# Minibinder design against acetolactate synthase isozyme 2 small subunit

The target is the small subunit of acetolactate synthase isozyme 2 from Marinobacter, or possibly one domain of it.

Target sequence: MNQVIPSSTTTSNRHVLHCRMQSEPAGLERLCRVVRVRGFRIAGMSVESSGEHFDIALTLEGSRSISMLQSQLLKLHTVGEVVLGAQQARSVA

Starting minibinder: SNSMNPNKIAEKIINKFPKFDGLQFILQPRKDGRYSLAIHPVKSSSKNRVDLWFSKDSVLISSSSGSEEVELSKDELDEIIEEVRKRLNQ

The two are predicted to dock like this:
């Protein structure tokens, strides 16, 4: 039995990335530039300012390696954590 | 100039809101292909929400007190920031 759902969407290239970074001038601009240079498009972004930190959730689109992007973002001196988003809403396992 | 990417403008605006605890910034695409930036306190005061609706040459600043359109050419970013601050503190 064939799938009824059209296969023309590219949702398989969608990623969520969570970052925590120091809230320094131009820091967010630099982070977003690295994301774009690595070949990802920023489809959405949520930033929460919390004391001296930004907590950032990025919705990214791209077919490049997300783990390589994660590694590059961690090289930024102001970035403390980068965690791949929980695409699994299921219970633990 | 008018060639600024809305995402880059939003990033500049967020960065110019330094170190004020308890703000959340949400950048999302709209159905018409433009972007909006929502700014509000993280907790208890979501009533003080300010929305920025980016157009080609301008931004519409909207809150419970009404709407105002500001041009994006030149050094209007400081004006946008001050208007947002005013509305967040009402």
């Amino acid at each position: 039995m064939n799938q009824v759902i059209p296969s023309s969407t590219t949702t398989s290239n969608r990623h969520v990335l969570h970052c925590r970074m120091q809230s320094e001038p131009a820091g967010l601009e630099r982070l977003c530039r690295v994301v774009r240079v690595r070949g990802f498009r920023i489809a959405g972004m949520s930033v929460e300012s919390s004391g001296e930190h930004f907590d950032i959730a990025l919705t990214l689109e791209g077919s490049r390696s997300i783990s390589m992007l994660q590694s590059q973002l961690l090289k930024l001196h102001t970035v403390g954590e980068v965690v791949l988003g929980a695409q699994q809403a299921r219970s633990v396992a | 100039s008018n060639s600024m990417n809305p995402n880059k403008i939003a990033e500049k605006i967020i960065n110019k809101f330094p170190k004020f605890d308890g703000l959340q910034f949400i950048l999302q695409p709209r159905k018409d292909g433009r972007y909006s930036l929502a700014i509000h306190p993280v907790k208890s005061s979501s009533k003080n929400r300010v929305d920025l609706w980016f157009s080609k040459d301008s931004v519409l600043i909207s809150s419970s007190s009404g709407s105002e359109e500001v041009e994006l050419s030149k050094d209007e970013l400081d004006e946008i920031i001050e208007e947002v601050r005013k509305r967040l503190n009402q």

Nothing here is measured: every structure and outcome is a computed prediction.

## The binder's first helix and edge strand

Round 1 makes p.Glu11Ala in the binder's first helix, where the glutamate lies against target Cys32 and forms a salt bridge with target Arg36. For binding to the target, the substitution is predicted to be beneficial, and the variant becomes the incumbent, the best design so far. Ala11 rests on target Leu28 and Glu29. Binder Asn7 now reaches target Ile42 and binder Ile14 reaches target Phe54, although binder Lys12 loses its salt bridge with target Glu29. The small side chain probably lets the helix seat more snugly.

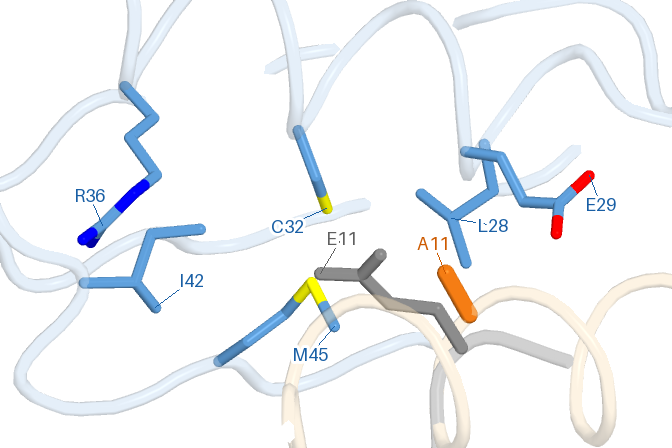
The p.Glu11Ala site among target Leu28, Glu29, Cys32 and Arg36, with the old side chain gray, the new one orange and target residues blue. Dashes in these pictures mark polar contacts in a single prediction; the description keeps to bonds found in a majority of the models.

Round 2 combines p.Ile14Leu, p.Phe25Met and p.Leu27Ile. Binder Ile14 contacts target Leu28, Val47 and Phe54, while Phe25 and Leu27, on the binder's first strand, pair backbones with and pack against target Val47 and Met45, respectively. Predicted binding strength seems far lower than for the incumbent. No reliable bound arrangement emerges. All three replacements are hydrophobic, so shape may matter here, but no single one can be blamed.

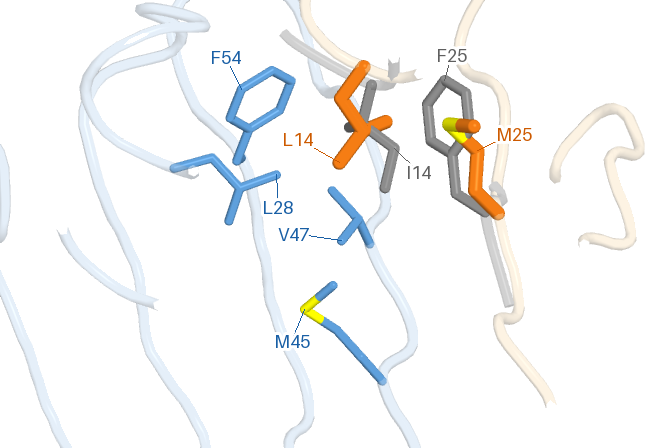
The p.Ile14Leu and p.Phe25Met sites with target Leu28, Met45, Val47 and Phe54.

Round 3 tries p.Ile14Val, p.Asp21Glu and p.Phe25Asp, changing two of those positions along with a loop aspartate that hydrogen-bonds to the backbone of target Gly51. Should the binder carry these, its affinity for the target is expected to fall steeply. Again the binder cannot be placed with confidence. Shrinking one hydrophobic side chain and putting a charge beside target Val47 is plausibly costly, though the effects cannot be separated.

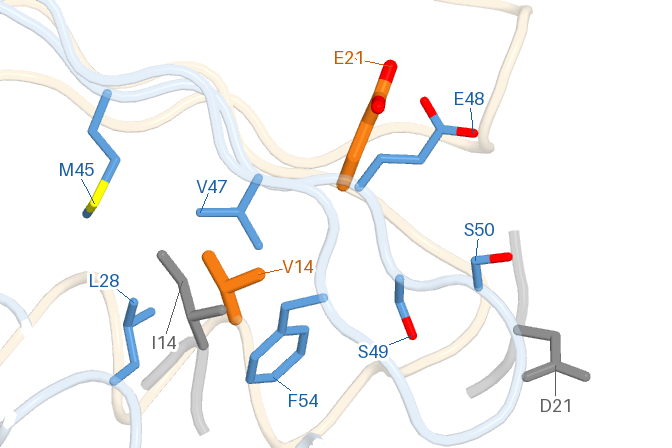
The p.Ile14Val and p.Asp21Glu sites, with the variant laid onto the earlier design's pose, near target Leu28, Val47, Ser49 and Phe54.

## Contacts with the target's loops and helix

Round 4 makes p.Asp21Leu alone, replacing the residue bonded to target Gly51. For binding, the change is modelled as detrimental. Leu21 finds no lasting contact, binder Gly22 loses its backbone bond to target Ser49, and binder Asn15 leaves target Ala26. Leucine's side chain cannot hydrogen-bond, which may loosen the start of the strand in this design.

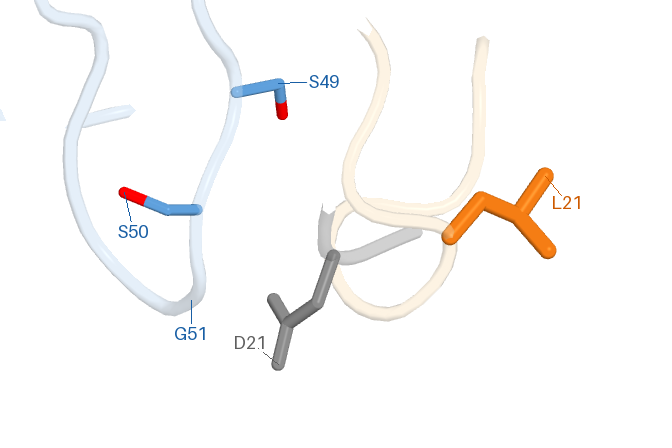
The p.Asp21Leu site beside target Ser49, Ser50 and Gly51.

Round 5 tests p.Lys12Gly, at a helix position that leans on target Glu29. The variant's computed binding strength seems lower than the incumbent's. Gly12 only grazes that glutamate, and hydrogen bonds vanish from binder Asn15 to target Glu24 and Leu28, and from binder Asp21 to target Gly51. Glycine may both remove a useful contact and make the helix less rigid.

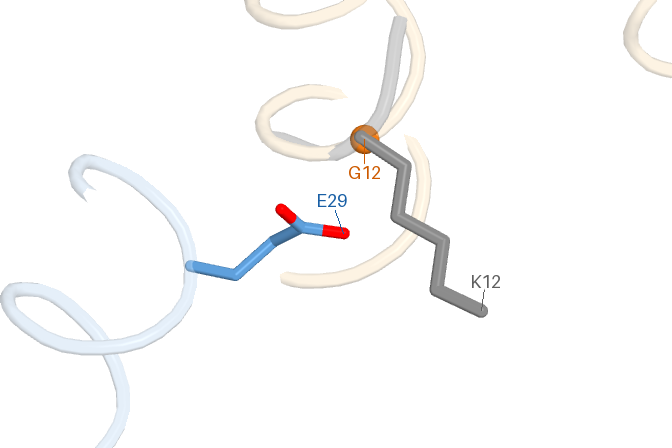
The p.Lys12Gly site opposite target Glu29.

Round 6 introduces p.Asn15Asp. The asparagine hydrogen-bonds to the backbone of target Glu24 and Leu28 and sits against target Ala26 and Leu28. With this substitution, the binder's predicted affinity rises sharply, and the variant becomes the incumbent. Asp15 bonds to the backbone of target Gly27, Leu28 and Glu29, the first turn of a helix. Such turns expose unpaired NH groups and a partial positive charge, so the carboxylate probably acts as a helix cap. That appears to outweigh the like charge of target Glu29 and the loss of binder Pro29's packing on target Ala43.

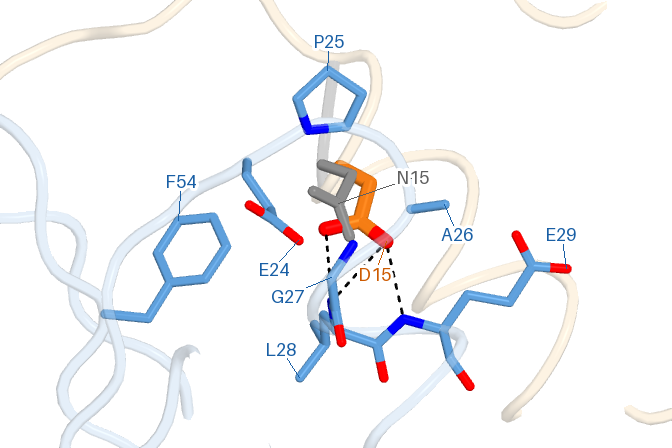
The p.Asn15Asp site with target Glu24, Ala26, Gly27, Leu28 and Glu29.

## The strand pairing and the two ends of the helix

Round 7 brings together p.Phe25Tyr, p.Pro29Phe and p.Val42Asp. Binder Phe25 pairs with and covers target Val47, Pro29 brushes target Ala43, and Val42 rests on target Glu48. For binding, the set is predicted to be neutral, and the incumbent stays. Tyr25 keeps the phenylalanine's contacts. Phe29 packs on target Arg41 and Ala43 and pairs backbones with the latter, while binder Lys8 gains contact with target Glu29. Asp42 has no steady partner, so gains and losses may cancel.

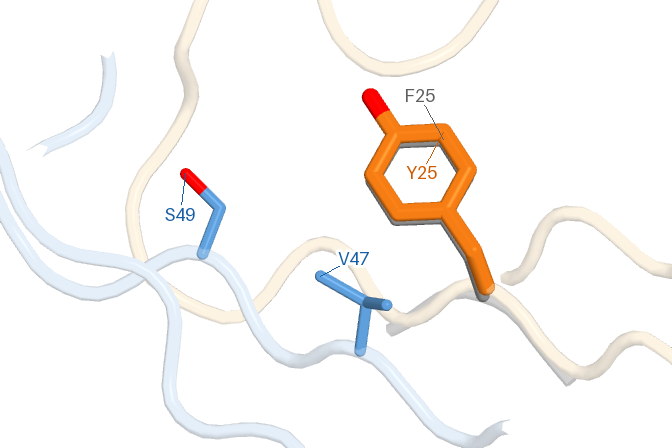
The p.Phe25Tyr site beside target Val47 and Ser49.

Round 8 applies p.Lys8Tyr, p.Asp15Ile and p.Gln24His. Binder Lys8 lies against target Arg36, Asp15 caps the target helix, and Gln24 hydrogen-bonds to target Ser46. Modelled binding strength seems far below the incumbent's. Tyr8 spreads across target Cys32, Arg33 and Arg36, hydrogen-bonding to the last, and His24 keeps the bond to target Ser46. Ile15 touches target Pro25 and Phe54 but forms no cap. That loss is the likeliest cause, although this round does not isolate it.

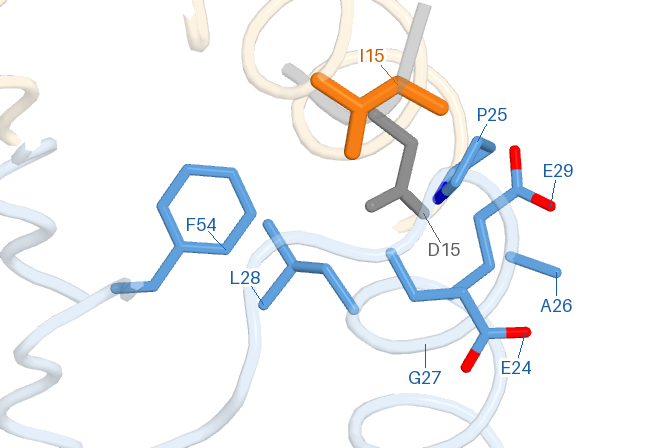
The p.Asp15Ile site with target Pro25, Gly27, Leu28, Glu29 and Phe54.

Round 9 makes p.Lys8Met, p.Pro18His and p.Gln24Lys. Binder Lys8 and Gln24 contact target Arg36 and Ser46 as before, while Pro18, in the loop after the helix, has no regular partner. Should the binder carry all three, its affinity is expected to rise, so this variant becomes the incumbent. Met8 lies along target Glu29, Cys32, Arg33 and Arg36. His18 packs against target Ser23, Glu24, Pro25 and Phe54, with a backbone hydrogen bond to Ser23, whereas Lys24 hardly engages the target. Binder Phe20 and Leu23 gain backbone bonds to target Gly51 and Ser49, respectively, and binder Asp21 settles on target Ser50. Broader coverage may explain the gain, but the credit belongs to the set.

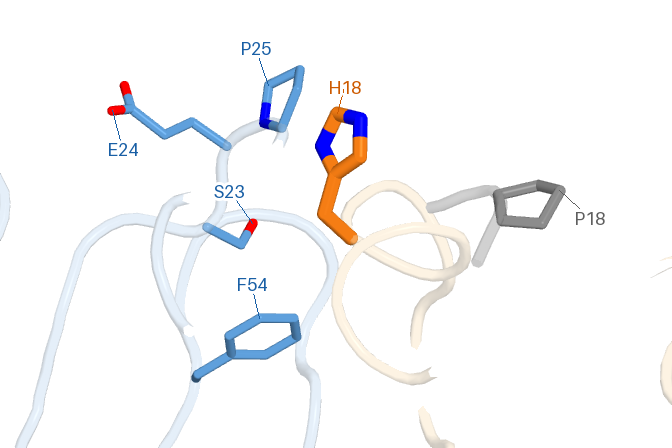
The p.Pro18His site, with the old binder laid onto the new pose, near target Ser23, Glu24, Pro25 and Phe54.

## The connecting loop and the hydrophobic patch

Round 10 tests p.Asp21Pro, where the aspartate now rests on target Ser50. For binding, the substitution is computed to be neutral, and it is not kept. Pro21 only skims target Ser49, Ser50 and Gly51, and the backbone bonds just gained by binder Phe20 and Leu23 disappear. These contacts do not explain why proline is tolerated when leucine was not, though the two are tested in different incumbents.

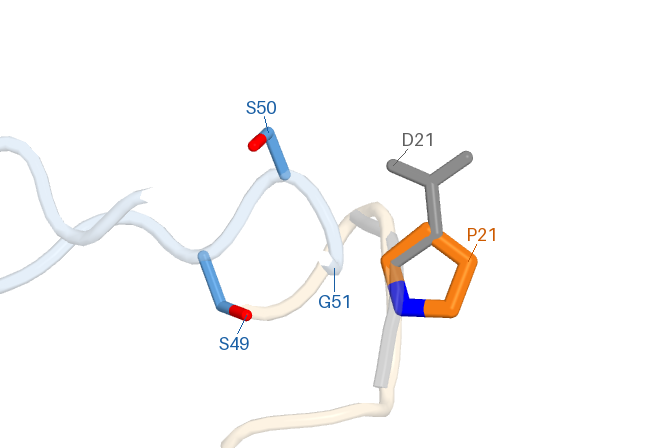
The p.Asp21Pro site beside target Ser49, Ser50 and Gly51.

Round 11 combines p.Met8Leu, p.Ile14Gln and p.Asp21Gln. Binder Met8 spans the target helix from Glu29 to Arg36, Ile14 contacts target Leu28, Val47 and Phe54, and Asp21 touches target Ser50. Predicted binding strength seems much lower than for the incumbent. Leu8 no longer reaches target Glu29, Gln14 loses target Phe54, and Gln21 stays on target Ser50. Binder Lys12 comes near the like charge of target Arg33, and binder Leu23 drops a bond to target Ser49. A polar amide in the hydrophobic patch is a reasonable suspect, though the other changes may contribute.

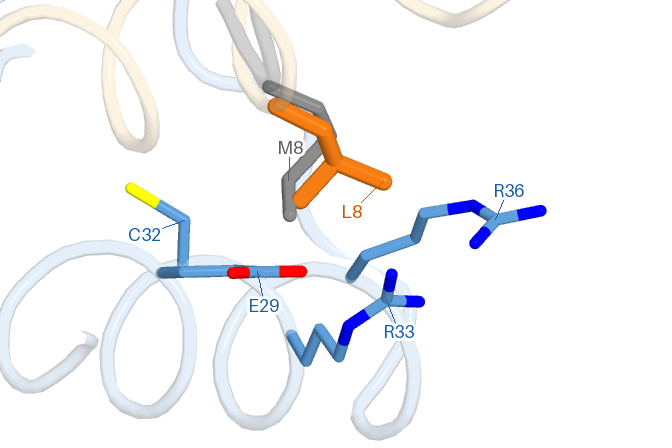
The p.Met8Leu site with target Glu29, Cys32, Arg33 and Arg36.

## The binder's amino-terminal end

Round 12 makes p.Asn2Leu, at a residue with no stable target contact. With it, the binder's affinity is expected to hold steady, and the incumbent stands. Leu2 finds no partner either, presumably because it lies outside the interface.

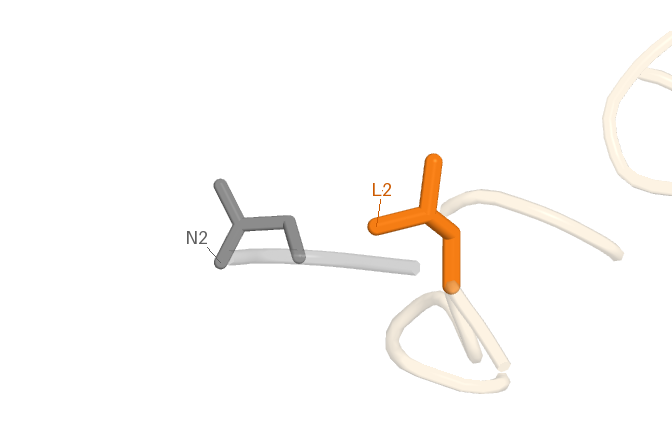
The p.Asn2Leu site, with the old binder laid onto the new pose and no target residue close enough to draw.

Round 13 tries p.Asn7Gln. The asparagine sits against target Ile42 and hydrogen-bonds to its backbone. For binding, the substitution is predicted to be neutral, and it is not carried forward. Gln7 makes the same contacts, suggesting that either amide can reach.

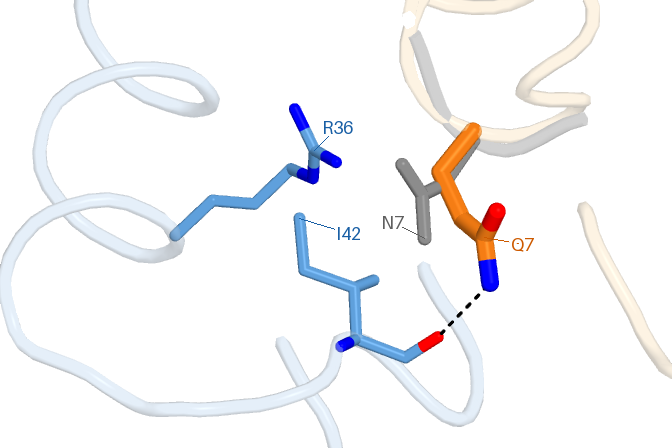
The p.Asn7Gln site near target Arg36 and Ile42.

## Along the target's Val47 to Gly51 segment

Round 14 introduces p.Lys19Arg, where the lysine has only marginal contact with target Gly51. Computed binding strength seems level with the incumbent, which is retained. Arg19 is equally peripheral, and binder Asp21 slips off target Ser50. Exchanging positive side chains at this edge probably changes little.

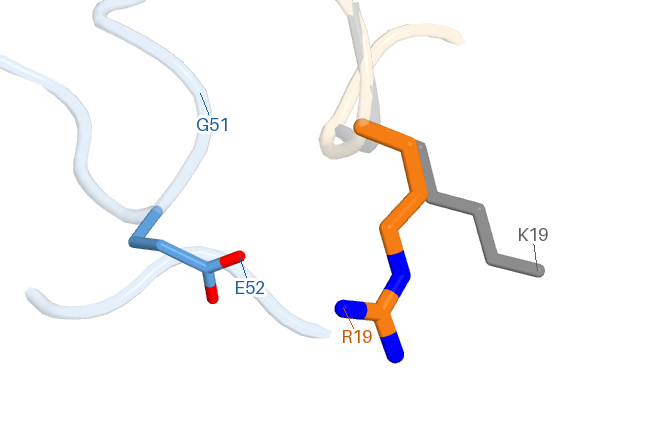
The p.Lys19Arg site near target Gly51 and Glu52.

Round 15 makes p.Phe25Ile alone, replacing the ring that covers target Val47. Should the binder carry it, modelled affinity falls, so the incumbent stays. Ile25 keeps the backbone pairing but loses the packing. Binder Leu23 also loses a bond to target Ser49, and binder Val42 leaves target Glu48. Since tyrosine preserves the packing in round 7, an aromatic ring's reach seems to matter.

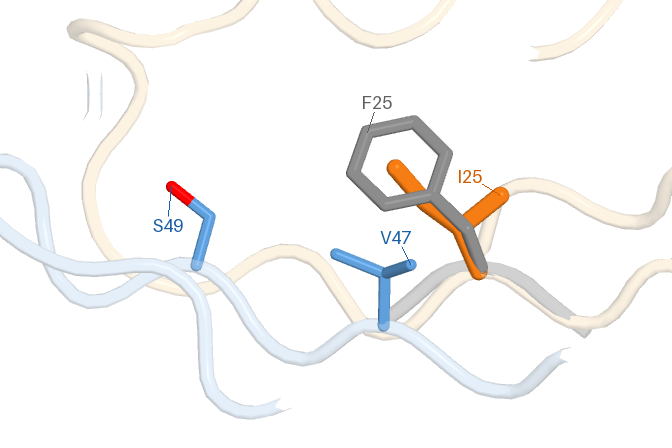
The p.Phe25Ile site beside target Val47 and Ser49.

Round 16 combines p.Met4Glu, p.Phe20Asp and p.Asp21Pro. Binder Met4 has no steady contact, Phe20 bonds through its backbone to target Ser49 and Gly51, and Asp21 lies on target Ser50. For binding, the combination is predicted to be neutral, and it is not adopted. Glu4 stays unengaged, Asp20 keeps only the bond to target Ser49, and Pro21 makes glancing contact. Binder Leu23 again drops a bond to target Ser49. The loop may tolerate these changes because it engages mostly through backbone.

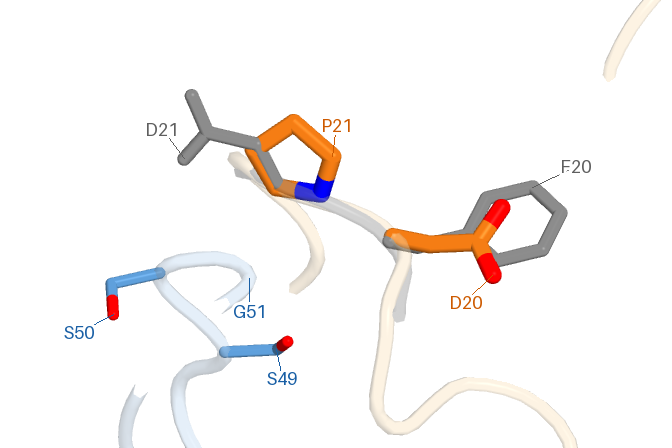
The p.Phe20Asp and p.Asp21Pro sites beside target Ser49, Ser50 and Gly51.

## What the target wants from a binder

The best design overall is the round 9 variant, carrying p.Lys8Met, p.Glu11Ala, p.Asn15Asp, p.Pro18His and p.Gln24Lys. It is predicted to bind far more strongly than the starting design, with a confidently modelled interface.

Final sequence: SNSMNPNMIAAKIIDKFHKFDGLKFILQPRKDGRYSLAIHPVKSSSKNRVDLWFSKDSVLISSSSGSEEVELSKDELDEIIEEVRKRLNQ

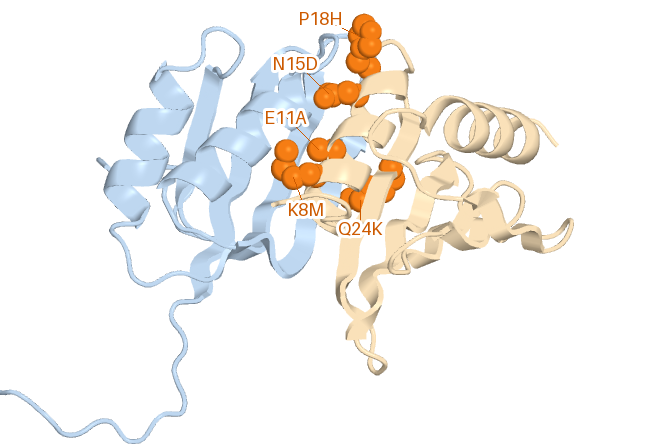
The whole final complex, with the target pale blue, the binder pale orange and side chains that differ from the start as orange spheres.

The predictions favor a binder that lays a helix against the target's helix and pairs a strand with target Met45, Val47 and Ser49. The clearest preference is aspartate at binder position 15, capping the backbone of target Gly27 to Glu29. Nearby, they favor a small alanine at position 11, lysine at 12 facing target Glu29, and an amide at 7 for target Ile42. Methionine at 8 and histidine at 18 extend the contact surface, though their support comes only as a set with Lys24.

For the hydrophobic patch of target Leu28, Met45, Val47 and Phe54, the predictions favor keeping binder Ile14, Leu27 and an aromatic ring at 25. Every variant that alters Ile14 fares far worse, although always alongside other substitutions. Binder positions 2, 4, 19 and 20 tolerate the changes tried, and 21 accepts proline. The predictions argue against glycine at 12, leucine at 21 and isoleucine at 25 and, less directly, against losing the cap or placing polar side chains in the hydrophobic patch.